# Fitting a minibinder to the loop and helices of an Rrf2 regulator

A phenylalanine on a loop was the most distinctive residue of this site, which also included several arginines and lysines. The target was a bacterial Rrf2 family transcriptional regulator, and the design was a helical minibinder of 89 residues. All structures and binding effects described here were computed by a prediction model, not measured in a lab.

Target sequence: MDTKFSVAVHTLVMLSESDDKLTSEAIATSAGTNASYIRKIISLLKKADLLDRIPGSFDYQLEKPKTEMTLLDIYRAVNPNIHIDTHQNANPECPVGGHINAVLDPIAALAEQAMTDQLAGITLDAVIEDIRASYLAAHPDAQI

Starting design: SRAEADSDMRYLKGLSADLTFEFANATDDEIENLISAVEIFFKALLKYVAKHGPLSPANEEAVIILFPIAEELYKELKKKLAEKEKRNQ

In silico complex, binder last:
């Protein structure tokens, strides 16, 4: 599993919750990656209509409220083909090769559905609140 | 202060890089918003120079680099806008 999903979530959390104007350089520093990668992630999020530049501004805004934006929305934005592929050239004359895809295809579909069901049930807002709670637990003197 | 001037310049350099990337990848729907963003960036450069007065040599050099970048982005976005309007006739 590559890092596109987690970096996209990190980017959206920062853009949603920062009072400061942010650049890709600033987000990259926080995420421990480079600014070119952050720009590519932002481009994918814009194409998926999750993020856009505020007209006449340097700032980005969420195009879907954080209480409605799911982790599935974000995952699909950066992984447009969510699919567990099975191999296609198995030998049909082999007892295994002739039958394995009929067995594996329903299993792959169930696994894919379970992943999408879990991600669809988690909002960006819930992730933000969990991050805030974790931070406050580690920094008991912090304000909000 | 010197620390404020350095922080503001770091931000302006980041914006320049972000706007340059967005220009290279702009769709027709984005062109007008990018023109507005570049206009605001140019005004921010003017405000930076006015606010921080005599600049350090490093910040002065950065300003000299950033103004032509803003001007070139503006010119090229205006060309893209004209091309978009011609295609939509």
């Amino acid at each position: 599993m590559d890092t596109k999903f987690s970096v996209a979530v990190h980017t959206l959390v920062m853009l949603s919750e920062s009072d400061d104007k942010l650049t890709s350089e600033a987000i990259a520093t926080s995420a421990g990656t480079n600014a070119s990668y952050i720009r590519k992630i932002i481009s994918l999020l814009k194409k998926a209509d999750l993020l856009d530049r505020i007209p006449g501004s340097f700032d980005y805004q969420l195009e879907k409220p954080k209480t409605e934006m799911t982790l599935l929305d974000i995952y699909r934005a950066v992984n447009p083909n969510i699919h567990i592929d099975t191999h296609q050239n198995a030998n049909p004359e082999c007892p295994v090769g002739g039958h394995i895809n009929a067995v594996l295809d329903p299993i792959a579909a169930l696994a894919e559905q379970a992943m999408t069901d879990q991600l669809a049930g988690i909002t960006l807002d819930a992730v933000i609140e969990d991050i805030r709670a974790s931070y406050l637990a580690a920094h008991p003197d912090a304000q909000i | 202060s010197r620390a404020e001037a350095d922080s503001d310049m770091r931000y302006l350099k980041g914006l320049s890089a972000d706007l340059t990337f967005e220009f290279a990848n702009a769709t027709d729907d984005e062109i007008e918003n990018l023109i507005s963003a570049v206009e605001i960036f140019f005004k921010a450069l003017l405000k930076y120079v006015a606010k921080h007065g005599p600049l350090s040599p490093a910040n002065e050099e950065a300003v000299i680099i950033l103004f032509p970048i803003a001007e070139e982005l503006y010119k090229e976005l205006k060309k893209k806008l004209a091309e978009k309007e011609k295609r939509n006739q």

Each step made one change to the running best, which was initially the starting design.

## Helix 1 and the target's phenylalanine loop

Step 1 was L15E, replacing a leucine on binder helix 1 that rested against target T23 and F58. With it in place, the target was predicted to be engaged far worse than by the running best. No reliable bound arrangement emerged, probably because a charged group is costly to bury against a phenyl ring.

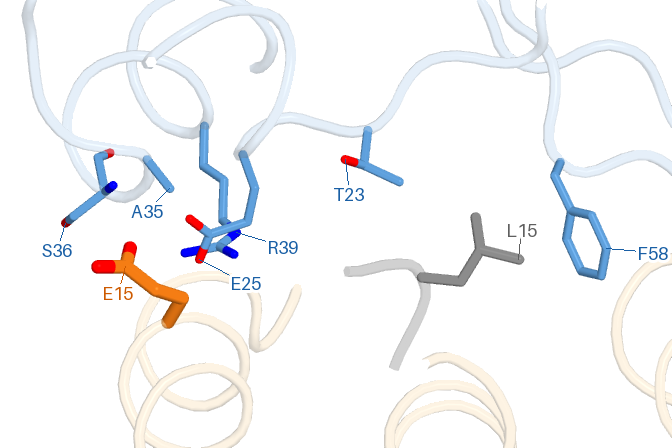
L15E overlaid on the earlier pose, with the old side chain gray, the new one orange and target residues, including T23 and F58, blue. These views use one predicted model apiece and draw its polar contacts as dashes; a bond that most other predictions lack is treated as absent in the text.

Step 2, D18H, replaced a helix 1 aspartate that hydrogen-bonded to the backbone and side chain of target S24 and formed a salt bridge with target R39. The prediction was a far worse binder. It could not be placed with confidence, and the bulkier, mostly neutral histidine presumably could not reproduce that network.

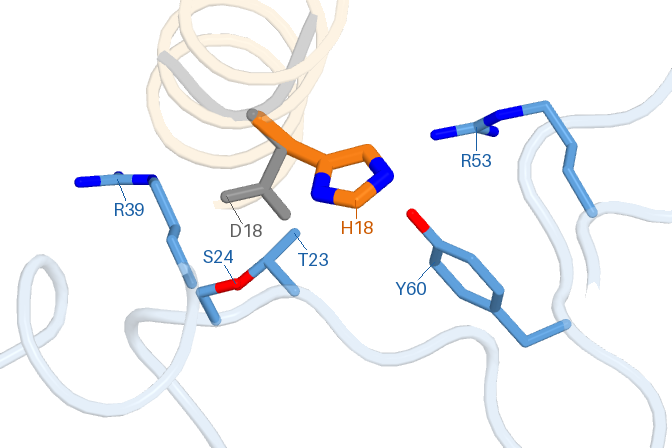
D18H overlaid on the earlier pose, near target S24, R39 and Y60.

Step 3 moved to binder helix 2 with F41Y, where the phenylalanine lay against target F58. Predicted binding improved over the running best, and the change was kept. Tyrosine touched the same ring, so the contacts did not explain the gain.

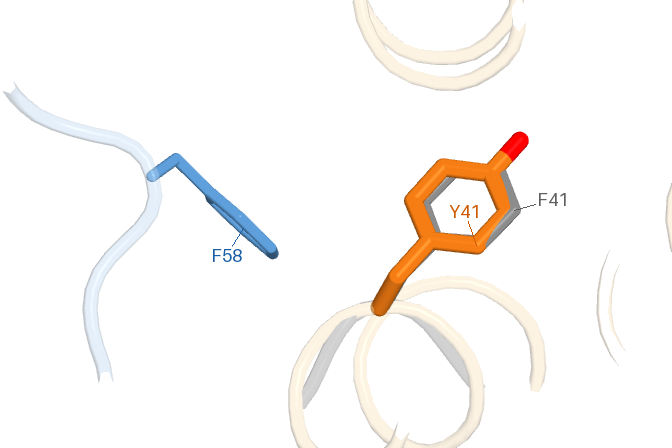
F41Y beside target F58.

Step 4, D18S, returned to the aspartate linking target S24 and R39. Binding was expected to decrease sharply relative to the running best. The complex was left uncertain. Serine can form hydrogen bonds, but it likely lacked the reach and charge to serve both partners.

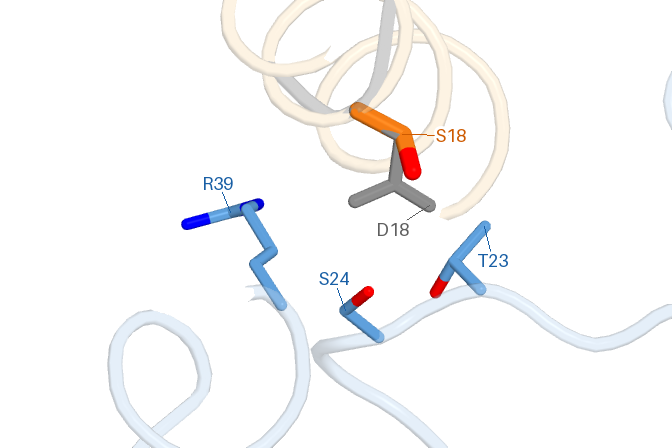
D18S overlaid on the earlier pose, near target T23, S24 and R39.

## Around target R39 and F58

Step 5 was F21Y, at a helix 1 ring that lay along target R39, K40 and S43 in the running best. The change seemed about neutral for predicted binding, so F21 stayed. Tyrosine retained only the R39 contact, which suggested that a ring against this arginine might be enough.

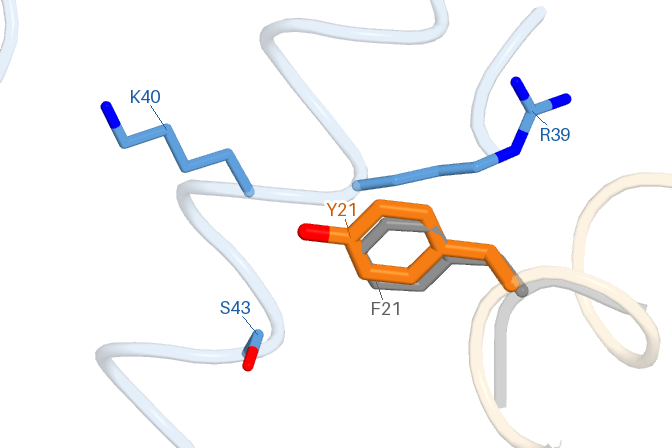
F21Y beside target R39, K40 and S43.

Step 6, L15V, shortened the leucine that touched target T23 and F58. With valine there, modelled engagement was far poorer than with the running best, and no convincing pose appeared. Together with L15E, this implied that the position needed leucine's reach as well as its nonpolar character. Valine's lower preference for helices may also have contributed.

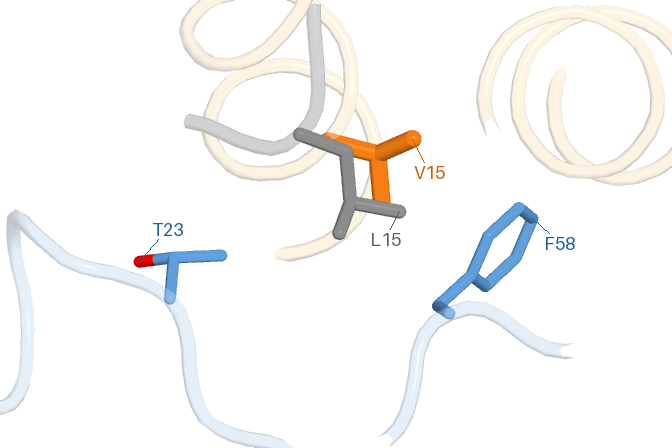
L15V overlaid on the earlier pose, near target T23 and F58.

Step 7, A17K, replaced a helix 1 alanine that only grazed target R39. The result was a much worse predicted binder, without a dependable placement. Lysine may have crowded the arginine and repelled its positive charge.

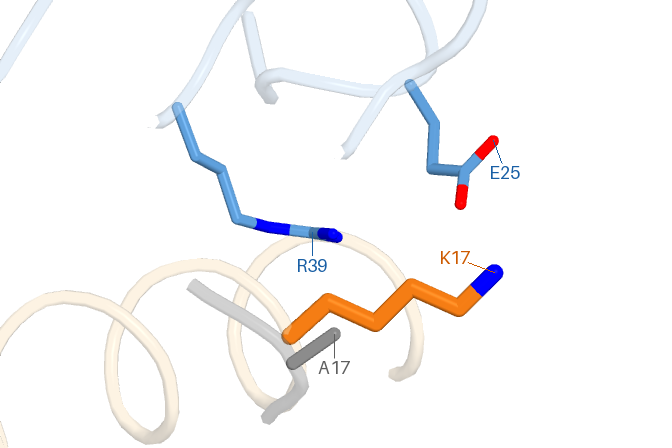
A17K overlaid on the earlier pose, near target E25 and R39.

Step 8, F21E, put an acid in place of the ring lying along target R39, K40 and S43. Computed binding deteriorated greatly versus the running best, and the binder had no well-defined position. Although glutamate complemented the nearby positive charges, that apparently could not replace a broad aromatic surface.

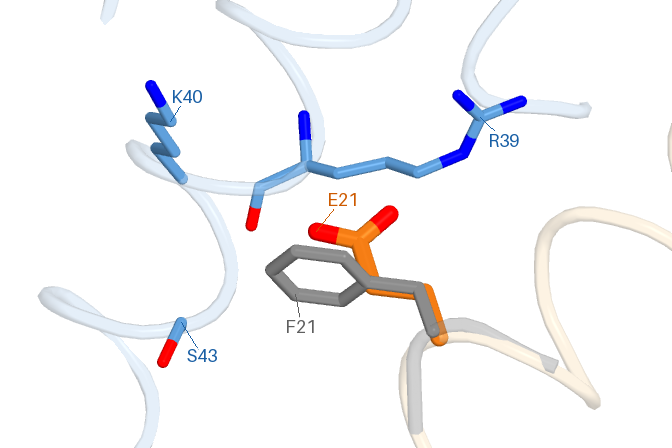
F21E overlaid on the earlier pose, near target R39, K40 and S43.

Step 9 was Y41L, exchanging the tyrosine against target F58 for an aliphatic residue. Binding was expected to decrease, and Y41 stayed. Leucine still reached F58, but perhaps matched it less well than another ring did.

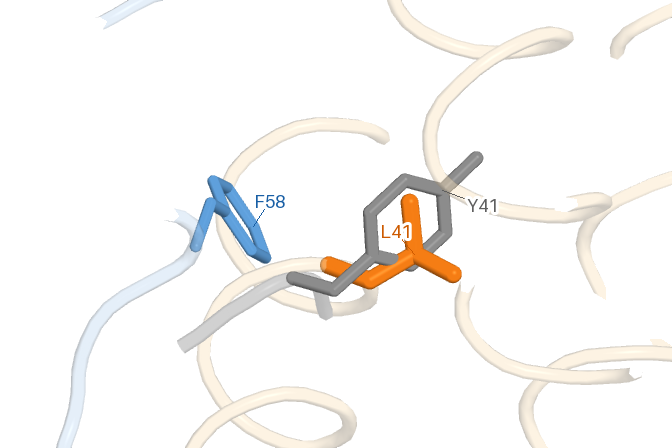
Y41L beside target F58.

Step 10, L19A, trimmed a helix 1 leucine that made only glancing contact with target R53. In the prediction it seemed to hurt binding badly, leaving no trustworthy pose. So slight a contact did not explain the loss, though leucine may have supported the packing of the binder's own helices.

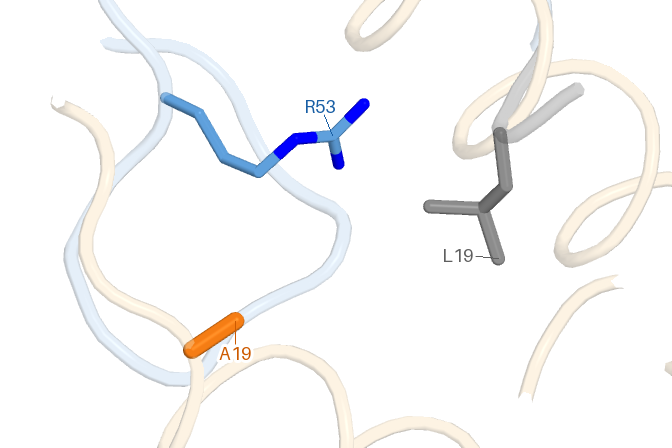
L19A overlaid on the earlier pose, near target R53.

Step 11, F21D, again replaced the ring next to target R39, K40 and S43. With aspartate in place, the target was predicted to be held far more weakly than by the running best. The binding geometry was uncertain. Both acids had now fared poorly where tyrosine was tolerated, which pointed to a need for ring packing.

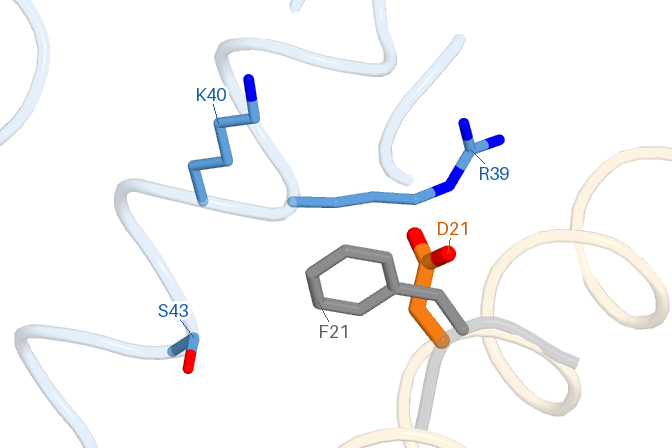
F21D overlaid on the earlier pose, near target R39, K40 and S43.

## Target R53 and the adjoining loop

Step 12, A37L, enlarged a helix 2 alanine that lightly brushed target R53, S57 and F58. This gave a far better predicted binder, and A37L joined F41Y in the running best. Leucine settled against S57 and F58, probably filling space that alanine had left open and burying more nonpolar surface.

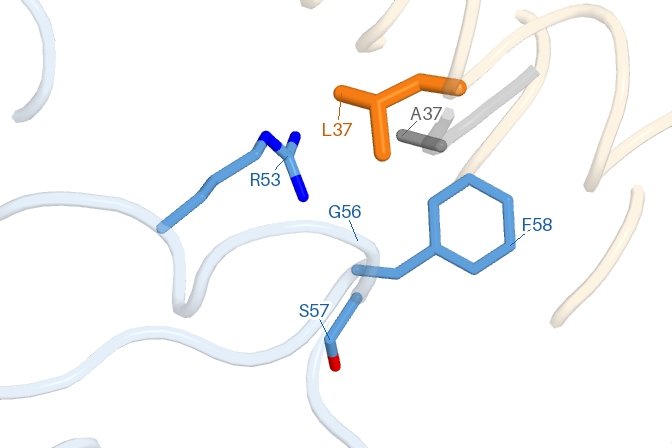
A37L beside target R53, G56, S57 and F58.

Step 13 was E22T, at a helix 1 glutamate that formed a salt bridge with target R53. Modelled binding deteriorated steeply versus the running best. Threonine hydrogen-bonded to R53 instead. Binder L19 gained contact with target F58 and binder L37 with R53, while binder F21 lost target K40. The added packing apparently did not make up for the missing charge pair.

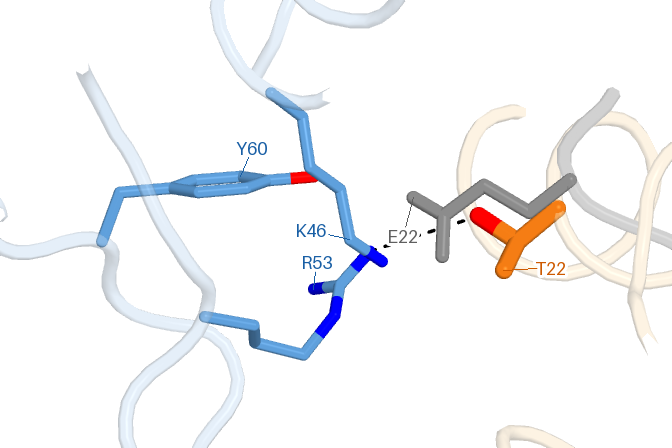
E22T beside target K46, R53 and Y60.

Step 14, E22K, reversed the charge of that same partner of target R53. Binding was expected to fall far below that of the running best. No credible complex was obtained, plausibly because lysine both removed the salt bridge and faced the positive charges of target R53 and K46.

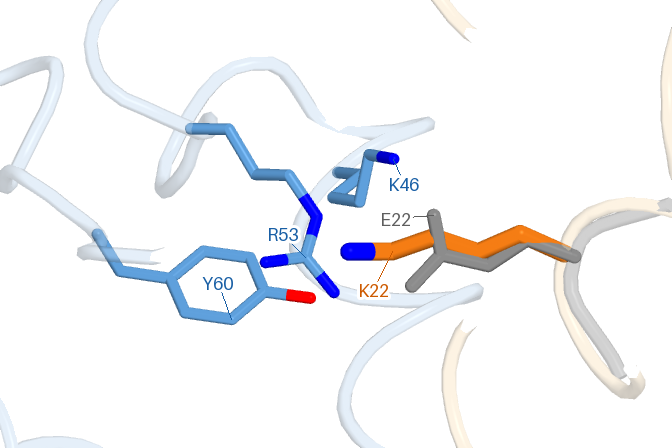
E22K overlaid on the earlier pose, near target K46, R53 and Y60.

## Binder helices 2 and 3

Step 15, Y41V, put a small branched residue in place of the tyrosine against target F58. It seemed to hurt predicted binding severely. Valine still touched F58, but other contacts shifted. Binder L19, E22 and L37 picked up target F58, K46 and R53 respectively, while binder F21 lost target K40 and binder I40 lost target G56. As with Y41L, the likely lesson was that a large ring suited this position better than an aliphatic group.

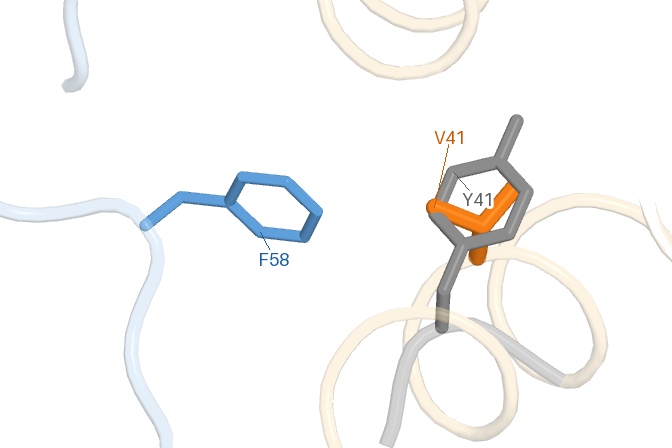
Y41V beside target F58.

Step 16, I40T, replaced a helix 2 isoleucine that sat against target G56 and F58. With threonine in place, the target was predicted to be engaged about as well as by the running best, which kept I40. Threonine held on to F58 but lost G56, suggesting that the glycine contact mattered little.

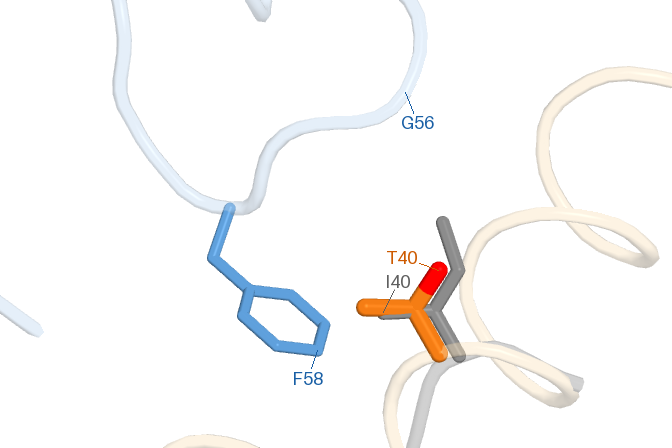
I40T beside target G56 and F58.

Step 17, I40L, swapped the same neighbor of target G56 and F58 for its isomer. The prediction was a better binder, and the change was carried forward. Leucine met target S57 and F58, and binder L37 gained contact with target R53, while the salt bridge from binder E30 to target K46 disappeared. The different branching probably fitted the loop better.

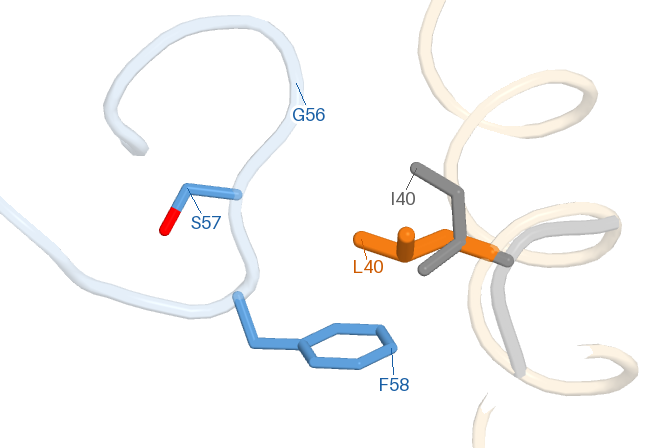
I40L beside target G56, S57 and F58.

Step 18 was I64T, at a helix 3 isoleucine with no persistent target contact. Predicted binding held roughly steady versus the running best, and the change was not kept. Threonine made no lasting contact either, as seemed reasonable for a position away from the interface.

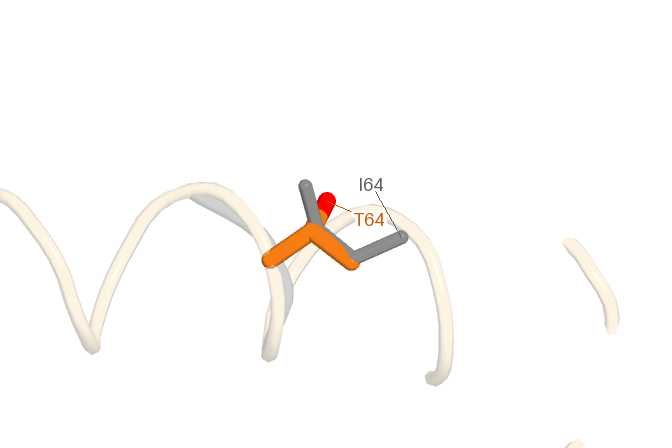
I64T, with no target residue near enough to be drawn.

## What this target wants from a binder

The best design overall carried A37L/I40L/F41Y. It was predicted to bind far better than the starting design, and its interface was modelled with confidence.

Final design: SRAEADSDMRYLKGLSADLTFEFANATDDEIENLISLVELYFKALLKYVAKHGPLSPANEEAVIILFPIAEELYKELKKKLAEKEKRNQ

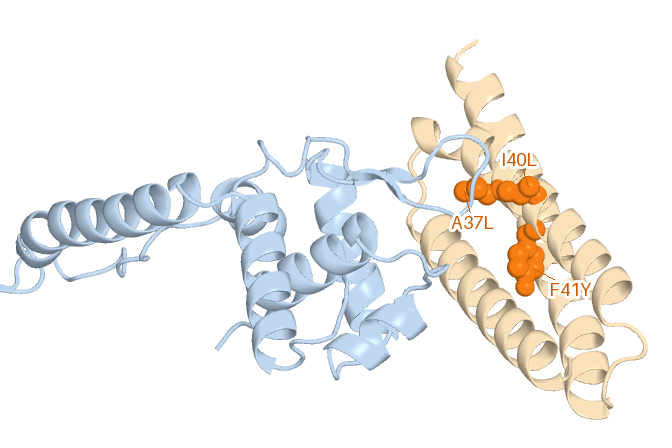
The final complex, with the target pale blue, the binder pale orange and the side chains of A37L/I40L/F41Y as orange spheres.

The predictions favored surrounding target F58 with sizeable, largely nonpolar side chains: leucines at binder positions 15, 37 and 40, and an aromatic ring at 41, where tyrosine did best. All the gains came on helix 2, facing that loop, and shape appeared to count alongside hydrophobicity.

On helix 1, they favored aspartate at 18 for target S24 and R39, glutamate at 22 for target R53, and an aromatic ring at 21 against R39. Alanine at 17 and leucine at 19 were worth keeping despite their faint contacts. Binder Y11 lay against target K21 and T23 but was never varied.

The changes to avoid, by these predictions, were a charge or a shorter side chain at 15, loss of either acid at 18 or 22, lysine at 17 or 22, trimming 19 to alanine, and removing the ring at 21 or 41. Even beside the target's basic residues, an acid was a poor substitute for the ring at 21.